Fitting a nanobody to H/ACA ribonucleoprotein complex subunit 2

A surface that mixes charged, polar and greasy side chains poses a chemical problem: a binder must cover the greasy parts without burying polar groups that have no partner. This site on eukaryotic H/ACA ribonucleoprotein complex subunit 2, built mostly from helices and loops, is such a surface. Every structure here was computed, and every binding outcome was inferred from those models rather than measured.

Target sequence: MTVTEKEINPKAYPLASDELTNTILGTVQQAHSYKQLRKGANEATKGLSRGIAELIVLAADAEPLEILLHLPLLCEDKNVPYVFVKSKVALGRSCGVTRPVIACCIISREGSALNPQIAELKNSIEAMLI

Starting nanobody: EVQLVESGGGVVQPGGSLRLSCAASGFLSEDMGMSWVRQAPGKGPEWVSSILMSGSIILYADSVKGRFTISRDNSKNTLYLQMNSLRPEDTALYYCARDADEDDDDYSDGGFVHSSQGTLVTVSS

Folding the sequences together gives this model.
Amino acid sequence: MTVTEKEINPKAYPLASDELTNTILGTVQQAHSYKQLRKGANEATKGLSRGIAELIVLAADAEPLEILLHLPLLCEDKNVPYVFVKSKVALGRSCGVTRPVIACCIISREGSALNPQIAELKNSIEAMLI
Amino acid sequence: EVQLVESGGGVVQPGGSLRLSCAASGFLSEDMGMSWVRQAPGKGPEWVSSILMSGSIILYADSVKGRFTISRDNSKNTLYLQMNSLRPEDTALYYCARDADEDDDDYSDGGFVHSSQGTLVTVSS
């Protein structure tokens, strides 16, 4: 047991491995470039409500984390995959901003070149839950 | 710049009631999610309740379900928390927060805005 494992809030579930995190952040960065990314918890809620959200990415080091915890509940209600990454700073960089980002939403687009990559990522996230 | 100011806290006996308010200054969209979070002395923060999508989605922590009611008045840019059947374990500093939009350049943690003051609720006999 290492001290660093106790720093992650257990409510941040599921938490991506380091390897999956690299894939998630890469996909977020590409979604930003394709204008398929919405940043912020309010935008994630809108995407979920409108039925256009493909994936929700959350930051486990939000302080307090509890401000985000309505999003997992909403994702489960809408049957949309979600996943936590460790660092809001890293997520912010992948979203194309210099500030931290604690929640973002990859949105659907018919015919997008990202669709195979998004589908593969969703499968990887679902596999974490087994 | 959006600021949130909480009020309505005080000292109340167990079983009593209080109504907290959170007034927003600056722009606040009707669709922006709003939340209450509390922090008891010497403990970490605890999410209490959220009101989303102009009130069509309302969520409560299990510890307050059935006793607390969240609401908002968009004409006054004000969020409320009606607290009934109060218990000593509800003693905490209560603060509100809103979700950030994509265009928001508020500096609070990249996803929400809250007041640093909060409003103190003390439940004791």
């Amino acid at each position: 047991m290492t001290v660093t494992e106790k720093e992650i809030n257990p409510k941040a579930y599921p938490l991506a491995s380091d390897e999956l995190t690299n894939t998630i952040l890469g996909t977020v960065q590409q979604a930003h470039s394709y204008k398929q990314l919405r940043k912020g918890a309010n935008e994630a809620t809108k995407g979920l409500s409108r039925g256009i959200a493909e994936l929700i990415v959350l930051a486990a080091d939000a302080e307090p984390l509890e401000i985000l915890l309505h999003l997992p509940l909403l994702c489960e209600d809408k049957n949309v995959p979600y996943v936590f990454v460790k660092s809001k700073v890293a997520l912010g960089r992948s979203c194309g901003v210099t500030r931290p980002v604690i929640a973002c939403c990859i949105i659907s687009r018919e015919g997008s070149a990202l669709n195979p990559q998004i589908a593969e990522l969703k499968n990887s996230i679902e596999a974490m839950l087994i | 710049e959006v600021q949130l100011v909480e009020s309505g806290g005080g000292v109340v006996q167990p079983g009593g009631s209080l109504r907290l308010s959170c007034a927003a200054s600056g722009f606040l969209s009707e669709d922006m999610g709003m939340s209450w979070v509390r922090q008891a002395p010497g403990k970490g923060p605890e999410w209490v309740s959220s009101i989303l999508m102009s009130g069509s989605i309302i969520l409560y922590a299990d510890s307050v379900k059935g006793r607390f009611t969240i609401s908002r008045d968009n004409s006054k840019n004000t969020l409320y928390l009606q607290m009934n059947s109060l218990r000593p374990e509800d003693t905490a500093l209560y603060y509100c927060a809103r979700d950030a939009d994509e265009d928001d350049d508020d500096y609070s943690d990249g996803g929400f805005v809250h007041s640093s003051q909060g409003t103190l609720v003390t439940v004791s006999s």

Residues are numbered sequentially along each chain, not by an antibody scheme. Each trial mutated the template, meaning the best nanobody so far.

Trial 1. D99→L + E102→D improved predicted binding and became the template. L99 kept the aspartate's contacts with target A41 and N42 and also reached I67, plausibly a better match for a partly nonpolar spot. Shortening residue 102 exchanged a salt bridge to target R38 for one to K39 and gave up backbone hydrogen bonds. Either mutation could account for the gain.

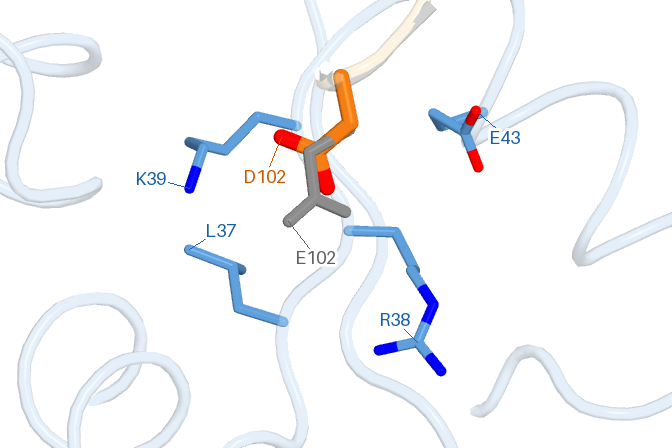
E102→D is shown with the old side chain in gray, the new one in orange, and target L37, R38, K39 and E43 in blue. The close-ups each come from a single predicted structure, whose polar contacts are dashed; a bond that most other predictions lack is treated as absent in the text.

Trial 2. L52→K + G111→A brought a large predicted loss, and the template was kept. L52 had rested against target H70, while G111 had grazed target I102. The variant could not be placed reliably, so its contacts are unknown, although a lysine may be unwelcome where a leucine had packed.

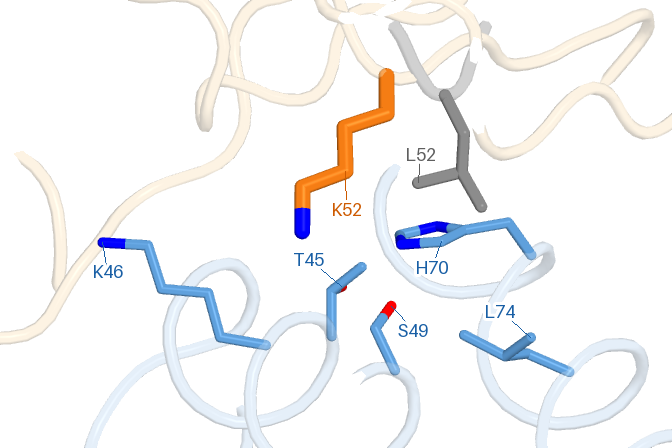
L52→K is shown among target T45, K46, S49, H70 and L74.

Trial 3. M32→Q + G33→T + D109→Y was expected to give a stronger binder and was carried forward. In a shifted pose, T33 packed against target H70 and hydrogen-bonded to it, whereas glycine had only brushed target N42. Y109 lay against target V97, R99, P100 and V101, where aspartate had held no lasting contact. Q32 touched target N42 more lightly than methionine had, so the added surface at 33 and 109 seems the likelier cause.

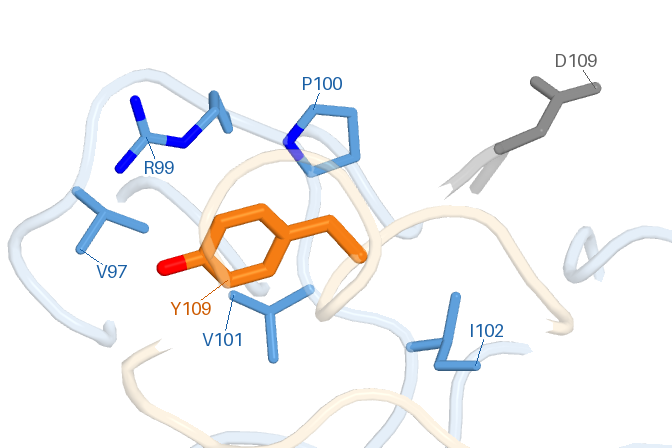
D109→Y is shown by target V97, R99, P100, V101 and I102, with the old binder laid onto the new pose.

Trial 4. D31→Y + L99→D was predicted to diminish binding sharply and was discarded. It removed both the salt bridge from D31 to target R50 and the leucine lying against target A41, N42 and I67. No dependable pose emerged, and either change could have been responsible.

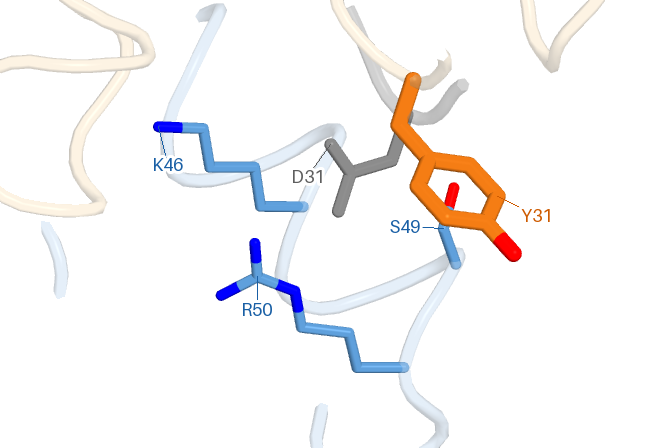
D31→Y is shown near target K46, S49 and R50, with the variant laid onto the earlier pose.

Trial 5. With D31→G + L52→V + D102→Y, predicted binding was reduced, and the template stood. As the pose moved, G31 lost the salt bridge to target R50 and most of the contact with K46. Residue 52 switched from target L74 to H70, and residue 102 from target E43 to K39 and V97. The new packing apparently did not repay what was lost.

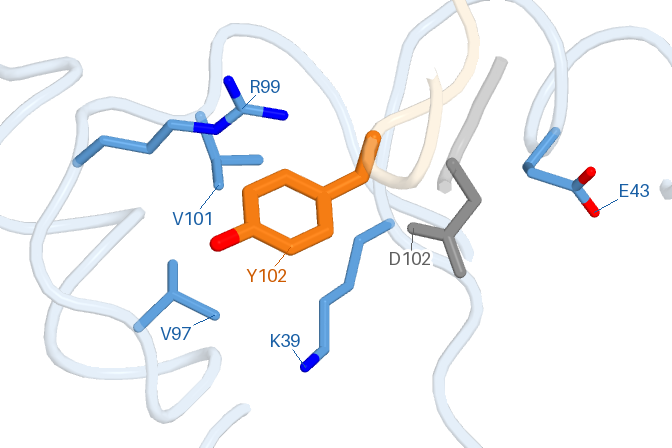
D102→Y is shown with target K39, E43, V97, R99 and V101.

Trial 6. D102→Y + D105→Q left predicted binding essentially unchanged and was not adopted. Y102 again met target K39 and V97, while residue 105 lost a faint contact with target R99. Tyrosine thus seemed tolerated at 102, which points to position 31 or 52 for the previous loss.

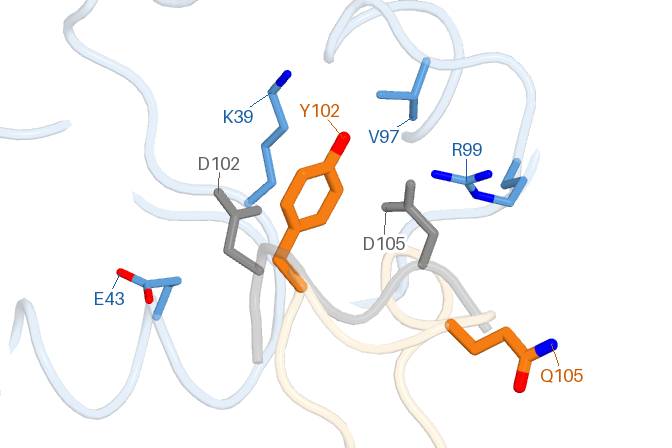
D102→Y + D105→Q is shown near target K39, E43, V97 and R99.

Trial 7. M34→L + I57→V produced a predicted gain and a new template. Residue 34 had no steady target contact in either form. I57 had leaned on target H70, L73 and L74, whereas the smaller valine sat against target S49 and L74. Binder D31 and T33 also gained hydrogen bonds to target N42, so the benefit may have come indirectly, from a better-seated loop.

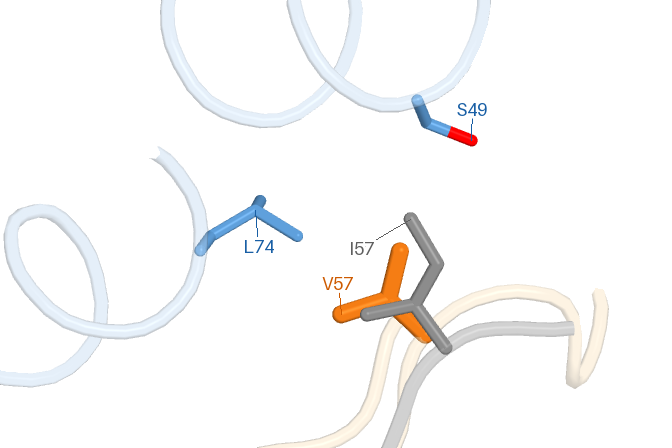
I57→V is shown by target S49 and L74, with the old binder laid onto the new pose.

Trial 8. L99→D + Y109→S was expected to hurt badly and was dropped. D99 hydrogen-bonded to the backbone of target A41 but lost the packing against N42 and I67. S109 merely skimmed target V101 and I102, which tyrosine had covered. The new hydrogen bond was probably poor compensation for the lost nonpolar contact.

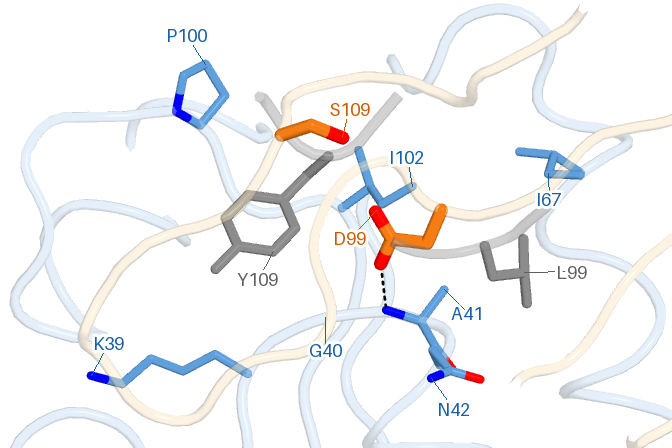
L99→D + Y109→S is shown with target residues including A41, N42, I67, P100 and I102.

Trial 9. T33→S + S50→N + D102→N was expected to make a weaker binder and was set aside. The pose shifted, and S33 lay against target H70 without threonine's hydrogen bonds to target N42. N50 and N102 kept only light contact with target H70 and K39, respectively. Serine retains a hydroxyl, so threonine's methyl group may have helped to orient it, although this trial did not isolate that effect.

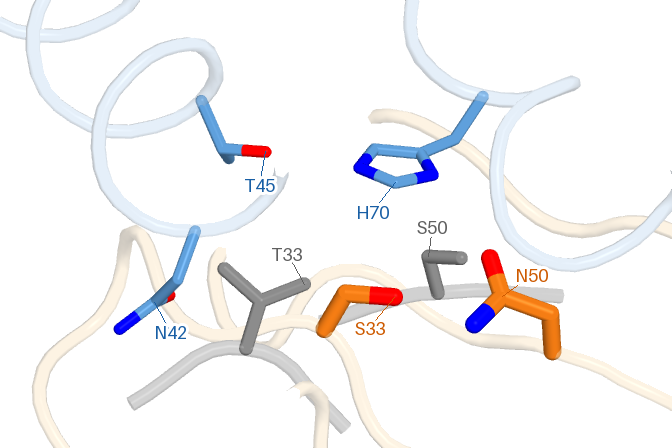
T33→S + S50→N is shown beside target N42, T45 and H70.

Trial 10. S54→D + A100→L was predicted to boost binding, and both mutations entered the template. Residue 54 had no stable target contact before or after. L100 only grazed target A41 and N42, much as alanine had grazed N42. The contacts do not explain this gain.

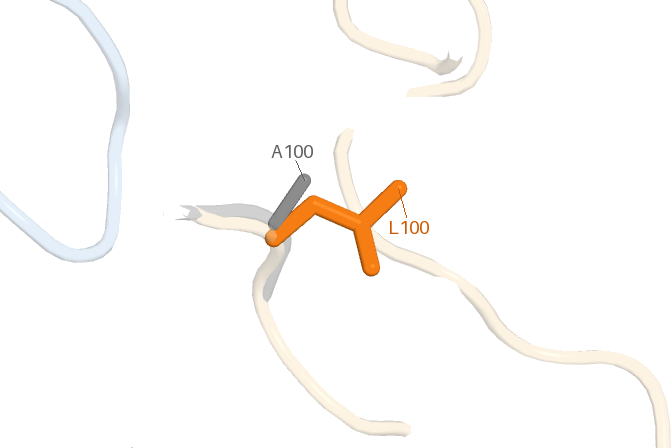
A100→L is shown with no target residue close enough to be drawn.

Trial 11. D31→E + T33→L greatly reduced predicted binding, leaving the template in place. E31 formed salt bridges with target K46 and R50 but lost a backbone hydrogen bond to target N42. L33 kept its backbone bond to that asparagine and met target H70, yet lacked threonine's hydrogen-bonding hydroxyl. The bonds around target N42 may matter more than added salt bridges, which often contribute little when exposed to water.

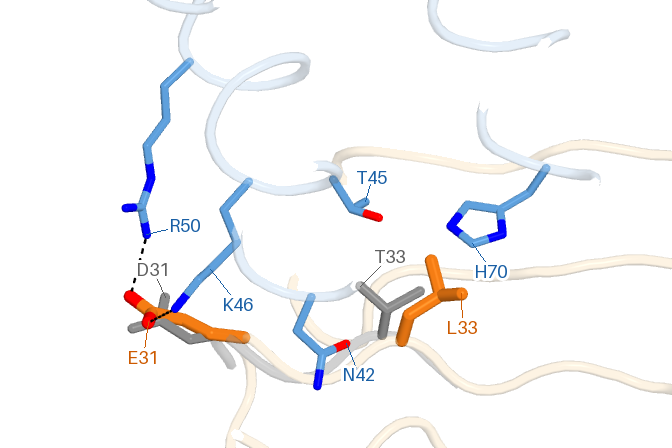
D31→E + T33→L is shown with target N42, T45, K46, R50 and H70.

Trial 12. D31→W + L100→G led to a steep predicted loss and was not kept. W31 packed against target N42 and K46, and G100 made no lasting contact. In the altered pose, residues 31 and 33 both lost their hydrogen bonds to target N42, and T33 turned to target H70. The bulky ring or the flexible glycine may have unsettled the loops.

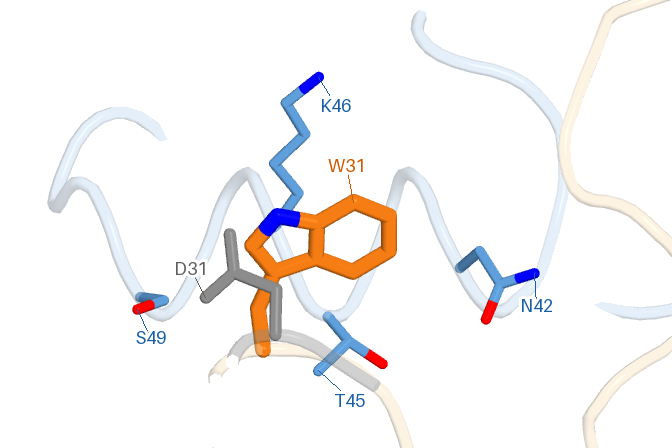
D31→W is shown near target N42, T45, K46 and S49, with the old binder laid onto the new pose.

Trial 13. D31→H + L99→D + Y107→D was expected to yield a far weaker binder, so the template stayed. D99 bonded to the backbone of target N42 but lost I67, and residue 107 left target R99. H31 still touched target K46, but the pose changed and neither it nor T33 bonded to target N42. Replacing two packing side chains with carboxylates, which are costly to strip of water, plausibly contributed.

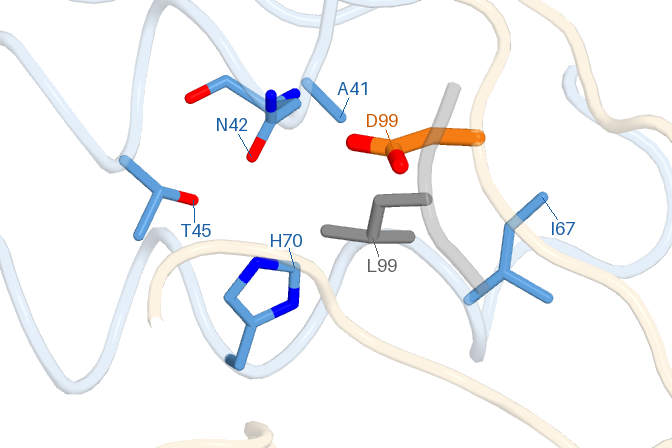
L99→D is shown among target A41, N42, T45, I67 and H70.

Trial 14. V57→F + D101→T was predicted to diminish binding greatly and was rejected. F57 kept target L74 but traded S49 for T45 and H70. T101 removed a like-charge pairing with target E43, at the price of a hydrogen bond to target N42, and binder Y107 lost target R99. The ring may have been too large, or the hydrogen bond worth more than the relief from repulsion.

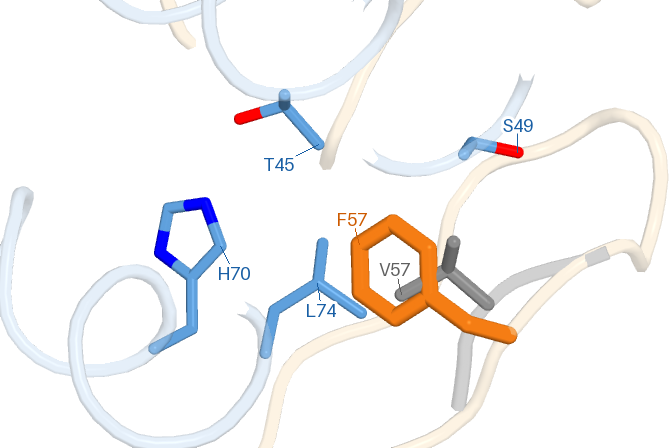
V57→F is shown beside target T45, S49, H70 and L74.

Trial 15. For D31→F + Y107→D, predicted binding was much reduced, and neither mutation was retained. F31 spread over target T45, K46 and S49, while D107 lost tyrosine's contact with target R99. The pose shifted, and residues 31 and 33 again gave up their bonds to target N42, suggesting that broader packing could not offset these losses.

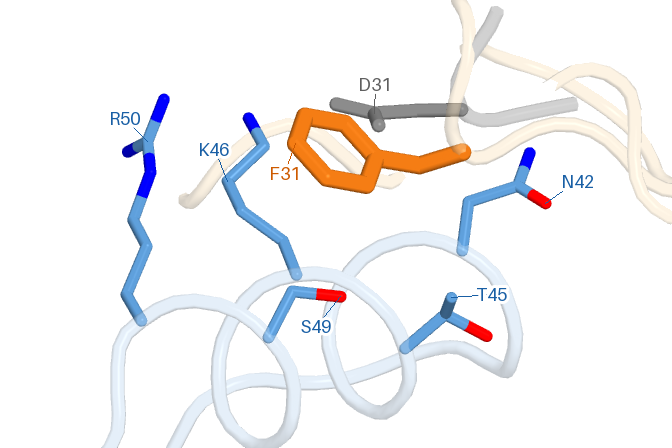
D31→F is shown by target N42, T45, K46, S49 and R50, with the old binder laid onto the new pose.

Trial 16. V57→N + D105→K was expected to hurt considerably and was not taken up. N57 kept valine's neighbors and added a hydrogen bond to target S49, and K105 gained a backbone hydrogen bond with target R99. However, binder Y107 and F112 lost their packing against target R99 and I67, respectively. Those losses, or a polar amide beside target L74, may have outweighed the new bonds.

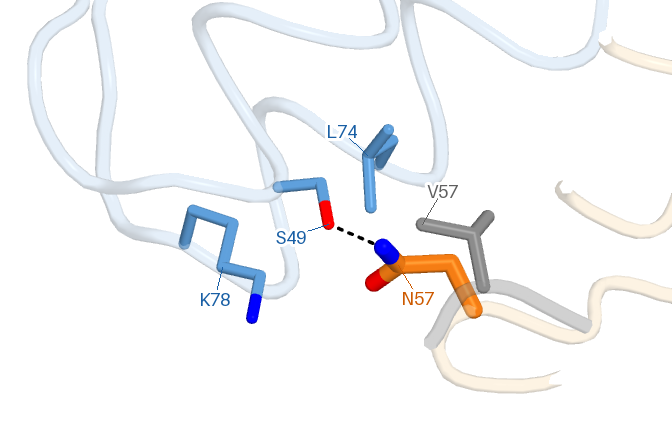
V57→N is shown with target S49, L74 and K78.

The best design was the template from trial 10, expected to be a far stronger binder than the starting nanobody. It carried M32→Q + G33→T + M34→L + S54→D + I57→V + D99→L + A100→L + E102→D + D109→Y, and its interface was modelled with confidence.

Final sequence: EVQLVESGGGVVQPGGSLRLSCAASGFLSEDQTLSWVRQAPGKGPEWVSSILMDGSVILYADSVKGRFTISRDNSKNTLYLQMNSLRPEDTALYYCARLLDDDDDDYSYGGFVHSSQGTLVTVSS

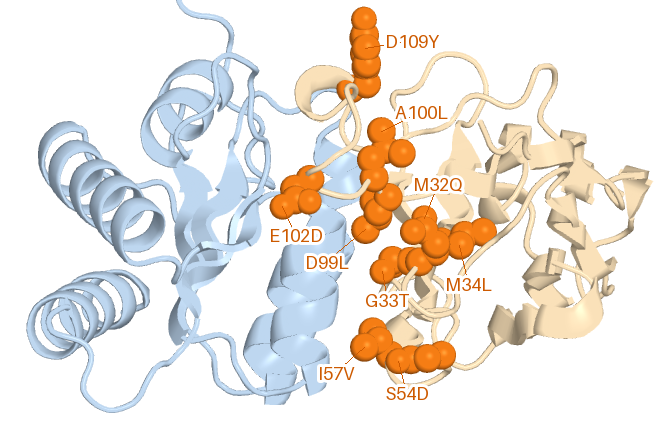
The final complex is shown with the target in pale blue, the binder in pale orange, and the side chains that differ from the start as orange spheres.

The predictions favor a binder that surrounds target N42 with compact hydrogen-bonding residues, here D31, T33 and D101. Around them they favor nonpolar packing: binder L99 and F112 against target I67, a modest aliphatic side chain at 57 beside target L74, and binder W47 and L59 along the helix bearing target H70. Binder Y107 against target R99 also appears worth keeping. Position 102 seemed tolerant, and Y109, although it arrived with a gain, was not among the final contacts.

The predictions argue against aspartate at 99 or 107, bulky rings at 31, and phenylalanine or asparagine at 57, with the caution that no mutation was tried alone. Above all, they favor preserving the hydrogen bonds to target N42 and the nearby packing over adding a salt bridge or hydrogen bond at their expense.